# Single-residue edits to a minibinder against an ABC transporter substrate-binding protein

The target was an ABC transporter substrate-binding protein from Comamonadaceae, possibly only one domain of it.

Target sequence: MTAHQPSKRQWIKGAAATVGTLAVAPQLWAQGSSAAPVRIGYAIARTGPWAAGAQVSQEPNYLLWAEQVNAAGDLSVKGTKRPIELIGYDDRSETETCVRTYEKLMGSDKVDLILPPWGSGANFAIAPLANRFGYPLLAPTALSRKLIDM

Starting binder sequence: SLEDYRQIIKLTRKSLQIIEKLLIGPDESVKKEYKDALKEMKKFDKEVAKELGEDKYIEKLEKLYKDLIENIDNYFNFYKN

Here is the predicted structure of the unmutated complex.
Amino acid sequence: MTAHQPSKRQWIKGAAATVGTLAVAPQLWAQGSSAAPVRIGYAIARTGPWAAGAQVSQEPNYLLWAEQVNAAGDLSVKGTKRPIELIGYDDRSETETCVRTYEKLMGSDKVDLILPPWGSGANFAIAPLANRFGYPLLAPTALSRKLIDM
Amino acid sequence: SLEDYRQIIKLTRKSLQIIEKLLIGPDESVKKEYKDALKEMKKFDKEVAKELGEDKYIEKLEKLYKDLIENIDNYFNFYKN
Repeated sequence: MTAHQPSKRQWIKGAAATVGTLAVAPQLWAQGSSAAPVRIGYAIARTGPWAAGAQVSQEPNYLLWAEQVNAAGDLSVKGTKRPIELIGYDDRSETETCVRTYEKLMGSDKVDLILPPWGSGANFAIAPLANRFGYPLLAPTALSRKLIDM
Repeated sequence: SLEDYRQIIKLTRKSLQIIEKLLIGPDESVKKEYKDALKEMKKFDKEVAKELGEDKYIEKLEKLYKDLIENIDNYFNFYKN
């Protein structure tokens, strides 16, 4: 079972997980646990007045996509299999919270990519920010407030 | 409408597929798909704006998508050099 023994890296989840593996006998491991994940960040309405639209359409598809990629053997990035790690926050349907969160994701956390928030108002607010930090953004920006009210 | 939500889901899934390709290997084909998807999203957002009587946002939507498209050119041009 552990003839490849590098796979023990998959149960080391703290910082320096690879270091702990190096202190153990040479082993062959599944790349998923010791490979740096592709970190993809976003904020989206999970509560507040815009939550219903976001939660019936946009965020479930983010979660399903990441789960399907990871279940199918992770993402091949330059020949290395890296799992997708989604880093999602609730913006509470508040534009200021949404902006602050994307500033953190891009400027502080330095995630590999971002996914858009729900609705045109939030996307209008964060698009200049994404441009400033150099993050591409695909934003299907429906007028979310009006769609909910319809 | 329900049709608008179906289109949002479709465009969301399309964007995730393009992002997947971008992460695997950015190239001119992926860049073109990315730009074409932004144009499709712009068309959809303008249609929804008209449907909801929010025509005043159409120019803002045009500028939003122009800026997003121009930003991806800068991103891909940087990696080409």

All structures and changes in binding described here were computed, and none was measured.

## 1. Glu20→Trp

Glu20, in the binder's first helix, hydrogen-bonded to target Trp65 and lay against target Leu75. With Glu20→Trp, the predicted association seemed to hold. The indole gave up both contacts and met target Val69 instead, so new nonpolar burial may have offset the losses. The starting design remained the current lead.

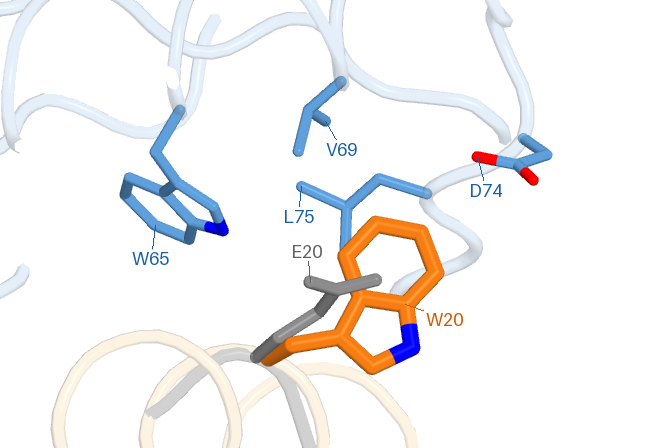
Glu20→Trp (old side chain gray, new one orange) with target Trp65, Val69, Asp74 and Leu75 in blue. The close-ups each come from a single predicted structure, whose polar contacts are dashed; some don't hold up in repeat predictions, and the text doesn't count them.

## 2. Tyr5→Val

Near the start of the same helix, binder Tyr5 covered target Gly53, Val56, Trp118 and Leu147. The computed binding verdict for Tyr5→Val was steady. The much shorter valine made no lasting contact with the target, suggesting that the ring had contributed little despite its reach. The edit was not kept.

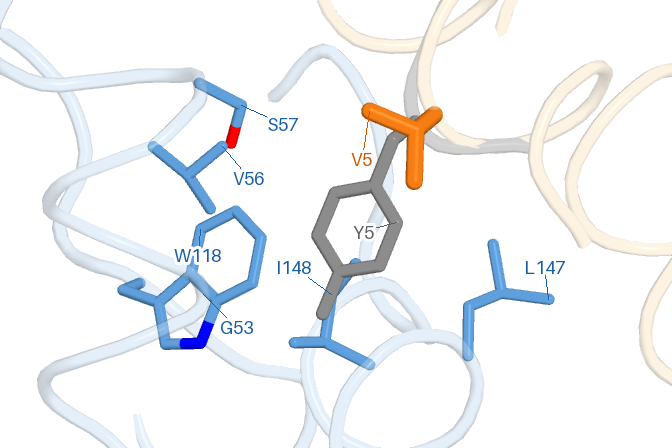
Tyr5→Val with target Gly53, Val56, Ser57, Trp118, Leu147 and Ile148.

## 3. Leu38→Val

Leu38, in the binder's second helix, rested on Leu138 in a target loop. The Leu38→Val variant was predicted to perform on par with the current lead and was set aside. Valine only grazed Leu138, but binder Ser15, Ile18 and Met41 also surrounded that residue and probably made the shortening tolerable.

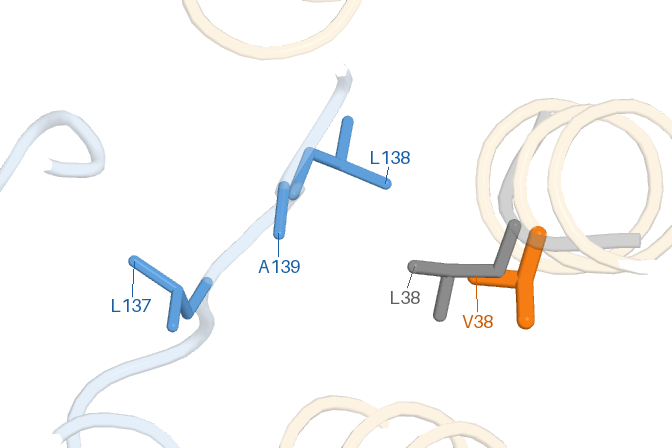
Leu38→Val with target Leu137, Leu138 and Ala139.

## 4. Asp67→Glu

Asp67, in the binder's third helix, made only glancing contact with target Asn131. When Asp67→Glu was applied, modelled binding persisted unchanged. The longer side chain brushed target Ala127, Pro128 and Asn131, apparently carrying the same charge along the rim without finding a firm partner. Aspartate was retained.

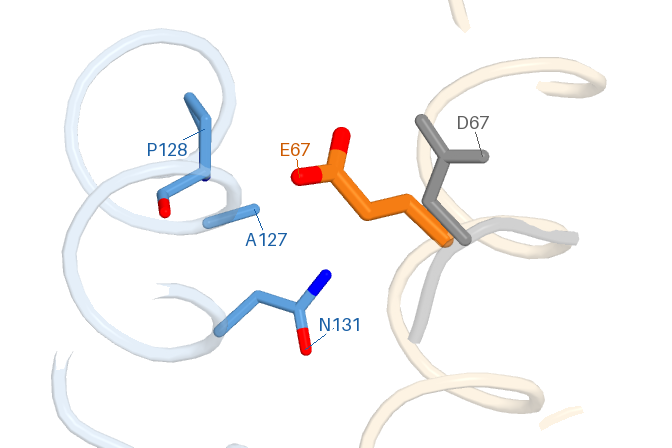
Asp67→Glu with target Ala127, Pro128 and Asn131.

## 5. Leu64→Phe

Binder Leu64, also in the third helix, leaned on target Phe124. With Leu64→Phe, the predicted association seemed to improve, and the variant became the current lead.

The ring kept Phe124 and additionally reached target Asn123, Ala127 and Ala139, spanning a helix and the neighboring loop. A broad aromatic side chain probably filled space that leucine had left open. Elsewhere, binder Ile8 and Ile19 gained contacts with target Thr141 and Leu113, respectively, while binder Tyr5 left target Val56.

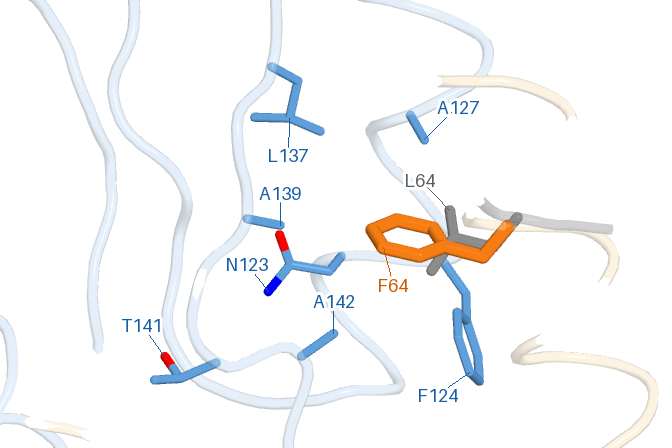
Leu64→Phe with target Asn123, Phe124, Ala127, Leu137, Ala139, Thr141 and Ala142.

## 6. Leu16→Arg

Midway along the binder's first helix, Leu16 sat among target Asn61, Tyr62, Trp65 and Leu115. The computed binding verdict for Leu16→Arg was much worse, and the edit was discarded.

Arginine touched only Trp65. The binder shifted on the target, and its Ile8, Ile9 and Thr12 came away from target Trp118, Ser57 and Tyr62, respectively. Burying a long, charged side chain in this largely hydrophobic site was likely costly enough to displace the helix.

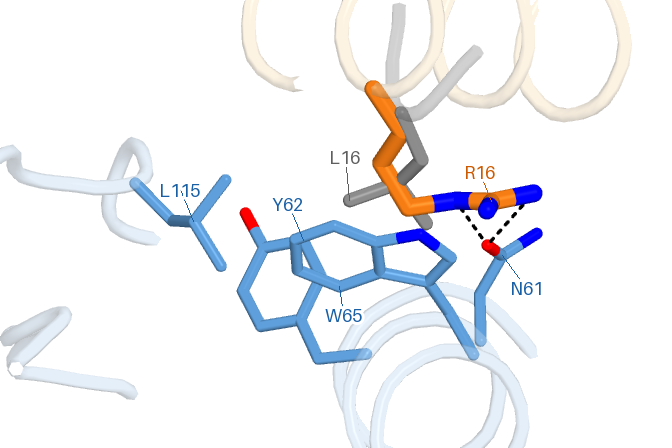
Leu16→Arg with target Asn61, Tyr62, Trp65 and Leu115.

## 7. Ser1→Glu

Ser1, at the binder's N-terminus, just brushed target Met150. The Ser1→Glu variant was predicted to perform about as well as the current lead and was not adopted. Glutamate found no stable partner, as might be expected of an exposed chain end. Some distant contacts changed, including a new hydrogen bond from binder Asp45 to target Thr141, with no evident net effect.

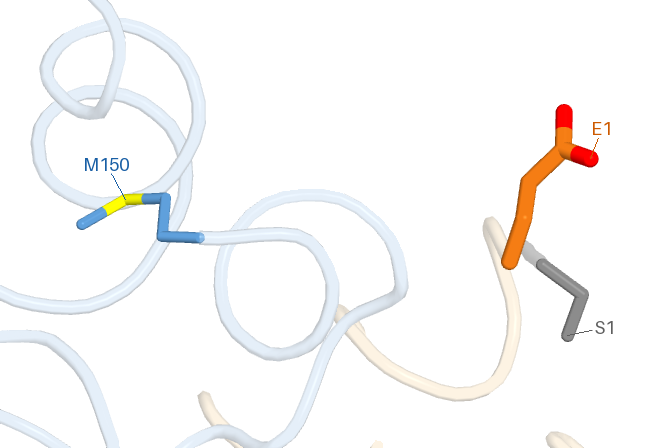
Ser1→Glu with target Met150.

## 8. Ile19→Leu

Ile19, in the binder's first helix, touched target Trp65, Leu113 and Leu138. When Ile19→Leu was applied, binding was expected to stay much the same. Leucine retained only Leu113, but its similar size and hydrophobicity may have sufficed to occupy the site. Isoleucine stayed in the current lead.

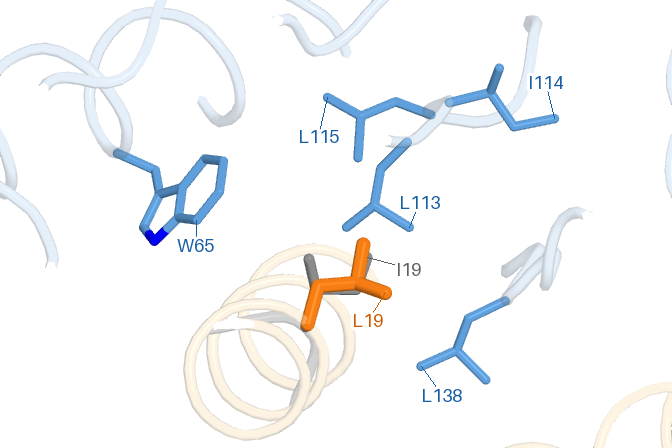
Ile19→Leu with target Trp65, Leu113, Ile114, Leu115 and Leu138.

## 9. Tyr5→Leu

In the current lead, binder Tyr5 lay against target Gly53 and Trp118. With Tyr5→Leu, the modelled association appeared to hold. Leucine merely skimmed target Ser57, and binder Ile8 lost contact with Trp118. Together with the valine variant, this suggested that binding depended little on an aromatic ring here. The edit was not carried forward.

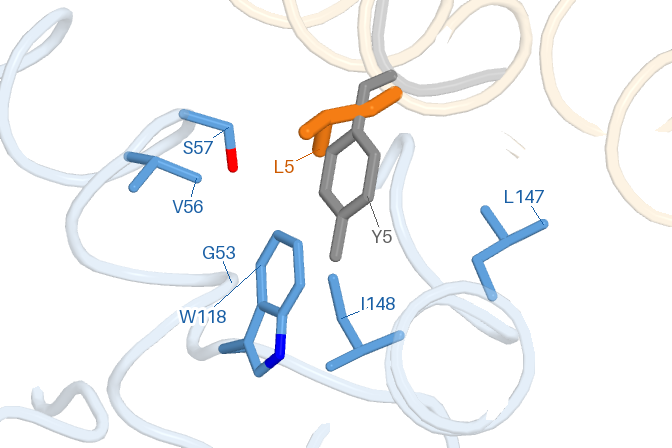
Tyr5→Leu with target Gly53, Val56, Ser57, Trp118, Leu147 and Ile148.

## 10. Arg13→Lys

Arg13, in the binder's first helix, both rested against and hydrogen-bonded to target Asn61. The predicted binding verdict for Arg13→Lys was steady, so arginine was kept. Lysine preserved the positive charge and the contact but not the hydrogen bond, which may have been worth little where water could compete for it.

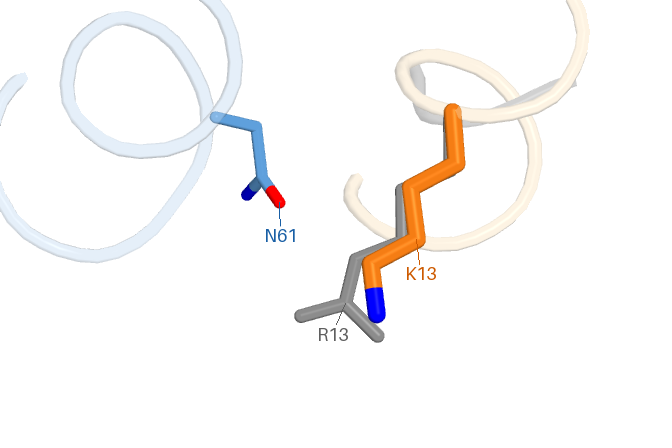
Arg13→Lys with target Asn61.

## 11. Phe64→Tyr

Binder Phe64 contacted target Asn123, Phe124, Ala127 and Ala139. The Phe64→Tyr variant was predicted to outperform the current lead and replaced it.

Tyrosine kept the contacts with Asn123, Phe124 and Ala127, reached target Thr141 and hydrogen-bonded to the backbone of Ala139. Binder Asp45 also formed hydrogen bonds to the side chain and backbone of Thr141. The added hydroxyl probably satisfied a polar group on the target loop while preserving the aromatic fit that phenylalanine had provided.

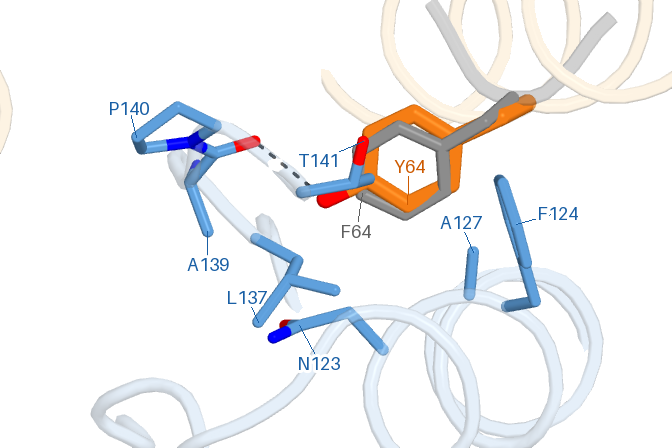
Phe64→Tyr with target Asn123, Phe124, Ala127, Leu137, Ala139, Pro140 and Thr141.

## 12. Tyr34→Trp

Tyr34, in the binder's second helix, lay against target Pro136 and Leu138 and hydrogen-bonded to the backbone of target Leu137. When Tyr34→Trp was applied, binding was predicted to strengthen. This variant, which also carried Tyr64, became the current lead.

Tryptophan lost the hydrogen bond but covered all three loop residues. Binder Ile19, Leu22 and Ile72 gained contacts with target Trp65, Leu113 and Pro136, respectively. Broader hydrophobic packing likely outweighed both that loss and the loss of a hydrogen bond from binder Asn71 to the backbone of target Ala130.

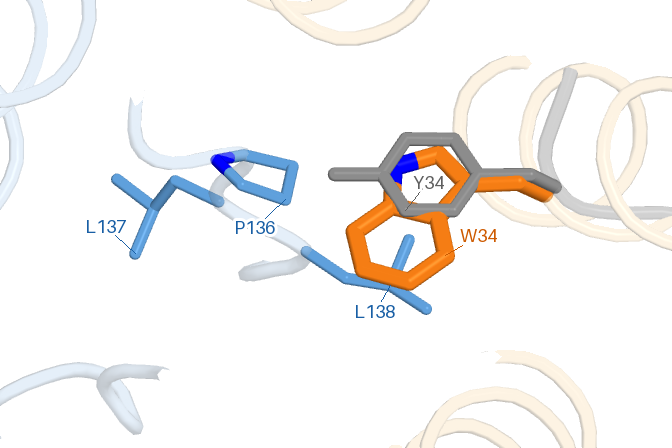
Tyr34→Trp with target Pro136, Leu137 and Leu138.

## 13. Leu52→Tyr

Leu52, late in the binder's second helix, scarcely reached target Lys146. With Leu52→Tyr, the computed association seemed unchanged, and the edit was dropped. Tyrosine hydrogen-bonded to target Arg145 and lay against both it and Ile148. These peripheral gains may have been offset as binder Leu22 and Leu61 left target Leu113 and Thr141, respectively.

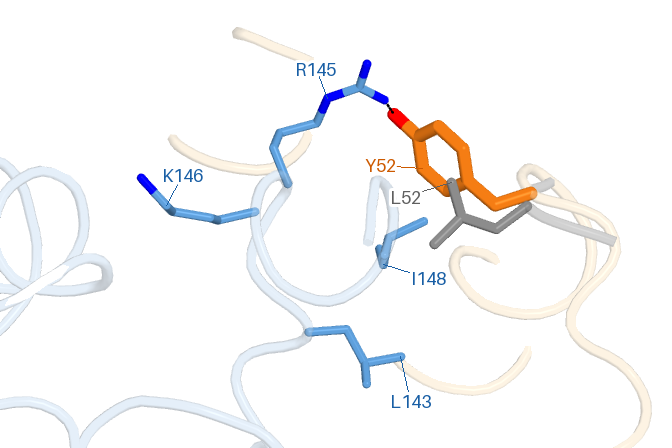
Leu52→Tyr with target Leu143, Arg145, Lys146 and Ile148.

## 14. Leu23→Ile

Toward the end of the binder's first helix, Leu23 occupied a hydrophobic patch formed by target Val38, Leu75 and Leu113. The modelled binding verdict for Leu23→Ile was steady. Isoleucine met the same residues, suggesting that the patch accepted either branching pattern. Leucine was retained.

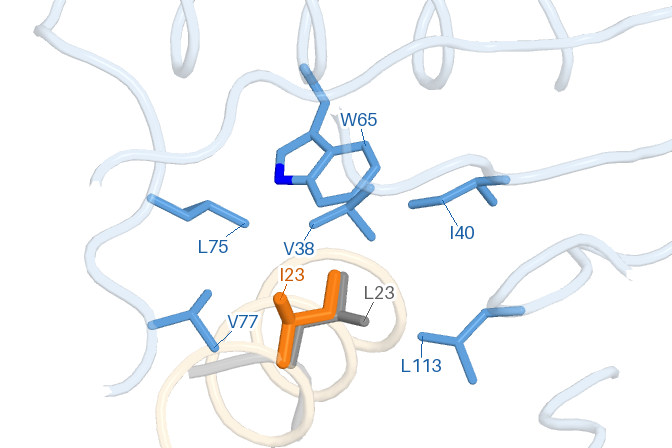
Leu23→Ile with target Val38, Ile40, Trp65, Leu75, Val77 and Leu113.

## 15. Ala49→Val

Ala49, in the binder's second helix, had no lasting contact with the target. The Ala49→Val variant was predicted to match the current lead and was not kept. Valine came only lightly against target Leu143, probably burying too little surface to matter.

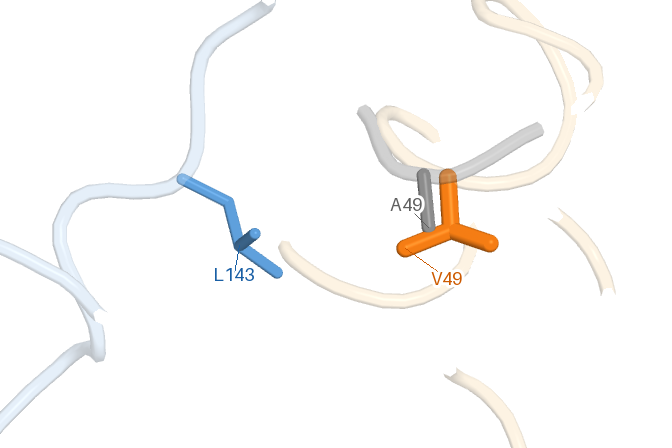
Ala49→Val with target Leu143.

## 16. Glu20→Leu

In the current lead, binder Glu20 hydrogen-bonded to target Trp65 and rested against both Trp65 and Leu75. When Glu20→Leu was applied, binding was predicted to weaken sharply, and the edit was discarded.

Leucine touched target Val69 and Leu75 but left Trp65. Binder Arg13 lost its hydrogen bond to target Asn61, and binder Ile19 and Leu22 parted from target Leu113. Losing the bond to Trp65 seemed an insufficient explanation, since tryptophan had done so harmlessly in the starting design. Leucine may have compensated less well or unsettled the helix, but the contacts did not fully explain the size of the drop.

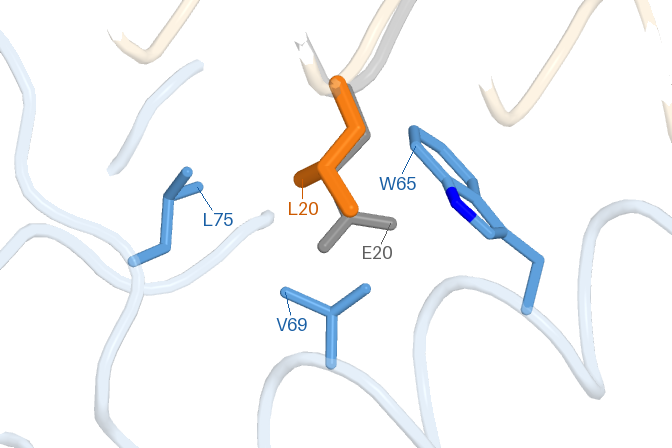
Glu20→Leu with target Trp65, Val69 and Leu75.

## Final design

The best design was variant 12, carrying Tyr34→Trp + Leu64→Tyr. It was predicted to bind far better than the starting design, with a confidently modelled interface.

Final binder sequence: SLEDYRQIIKLTRKSLQIIEKLLIGPDESVKKEWKDALKEMKKFDKEVAKELGEDKYIEKLEKYYKDLIENIDNYFNFYKN

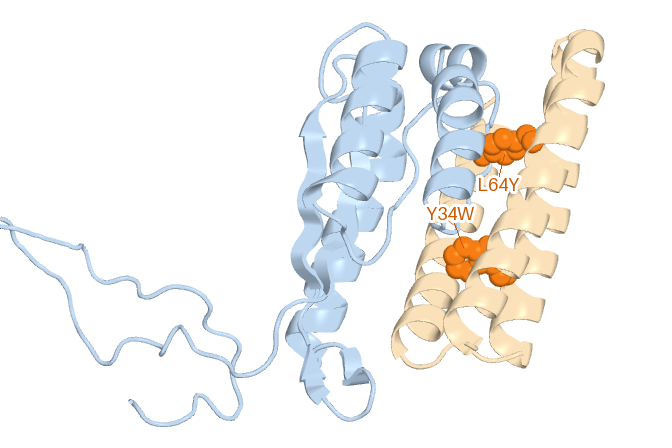
The final complex, with the target in pale blue, the binder in pale orange and the side chains that differ from the start as orange spheres.

## What the predictions favor

The predictions favored large aromatic side chains along the target loop from Pro136 to Thr141. At binder position 34, tryptophan covered target Pro136, Leu137 and Leu138. At binder position 64, a ring against target Phe124 and Ala127 was preferred to leucine, especially with a hydroxyl able to reach the Ala139 backbone. Binder Asp45, which was never varied, added hydrogen bonds to the same loop.

Along the binder's first helix, the models favored keeping hydrophobic Leu16 against target Tyr62, Trp65 and Leu115, with leucine or isoleucine serving at positions 19 and 23 near target Leu113. Glutamate remained the safest choice at binder position 20, beside target Trp65, although tryptophan was tolerated in the starting design.

The substitutions to avoid were arginine at binder position 16 and leucine at position 20. The edits tried at binder positions 1, 5, 13, 38, 49, 52 and 67 made little difference to predicted binding, so a contact gained or lost at these sites was a poor guide to the outcome.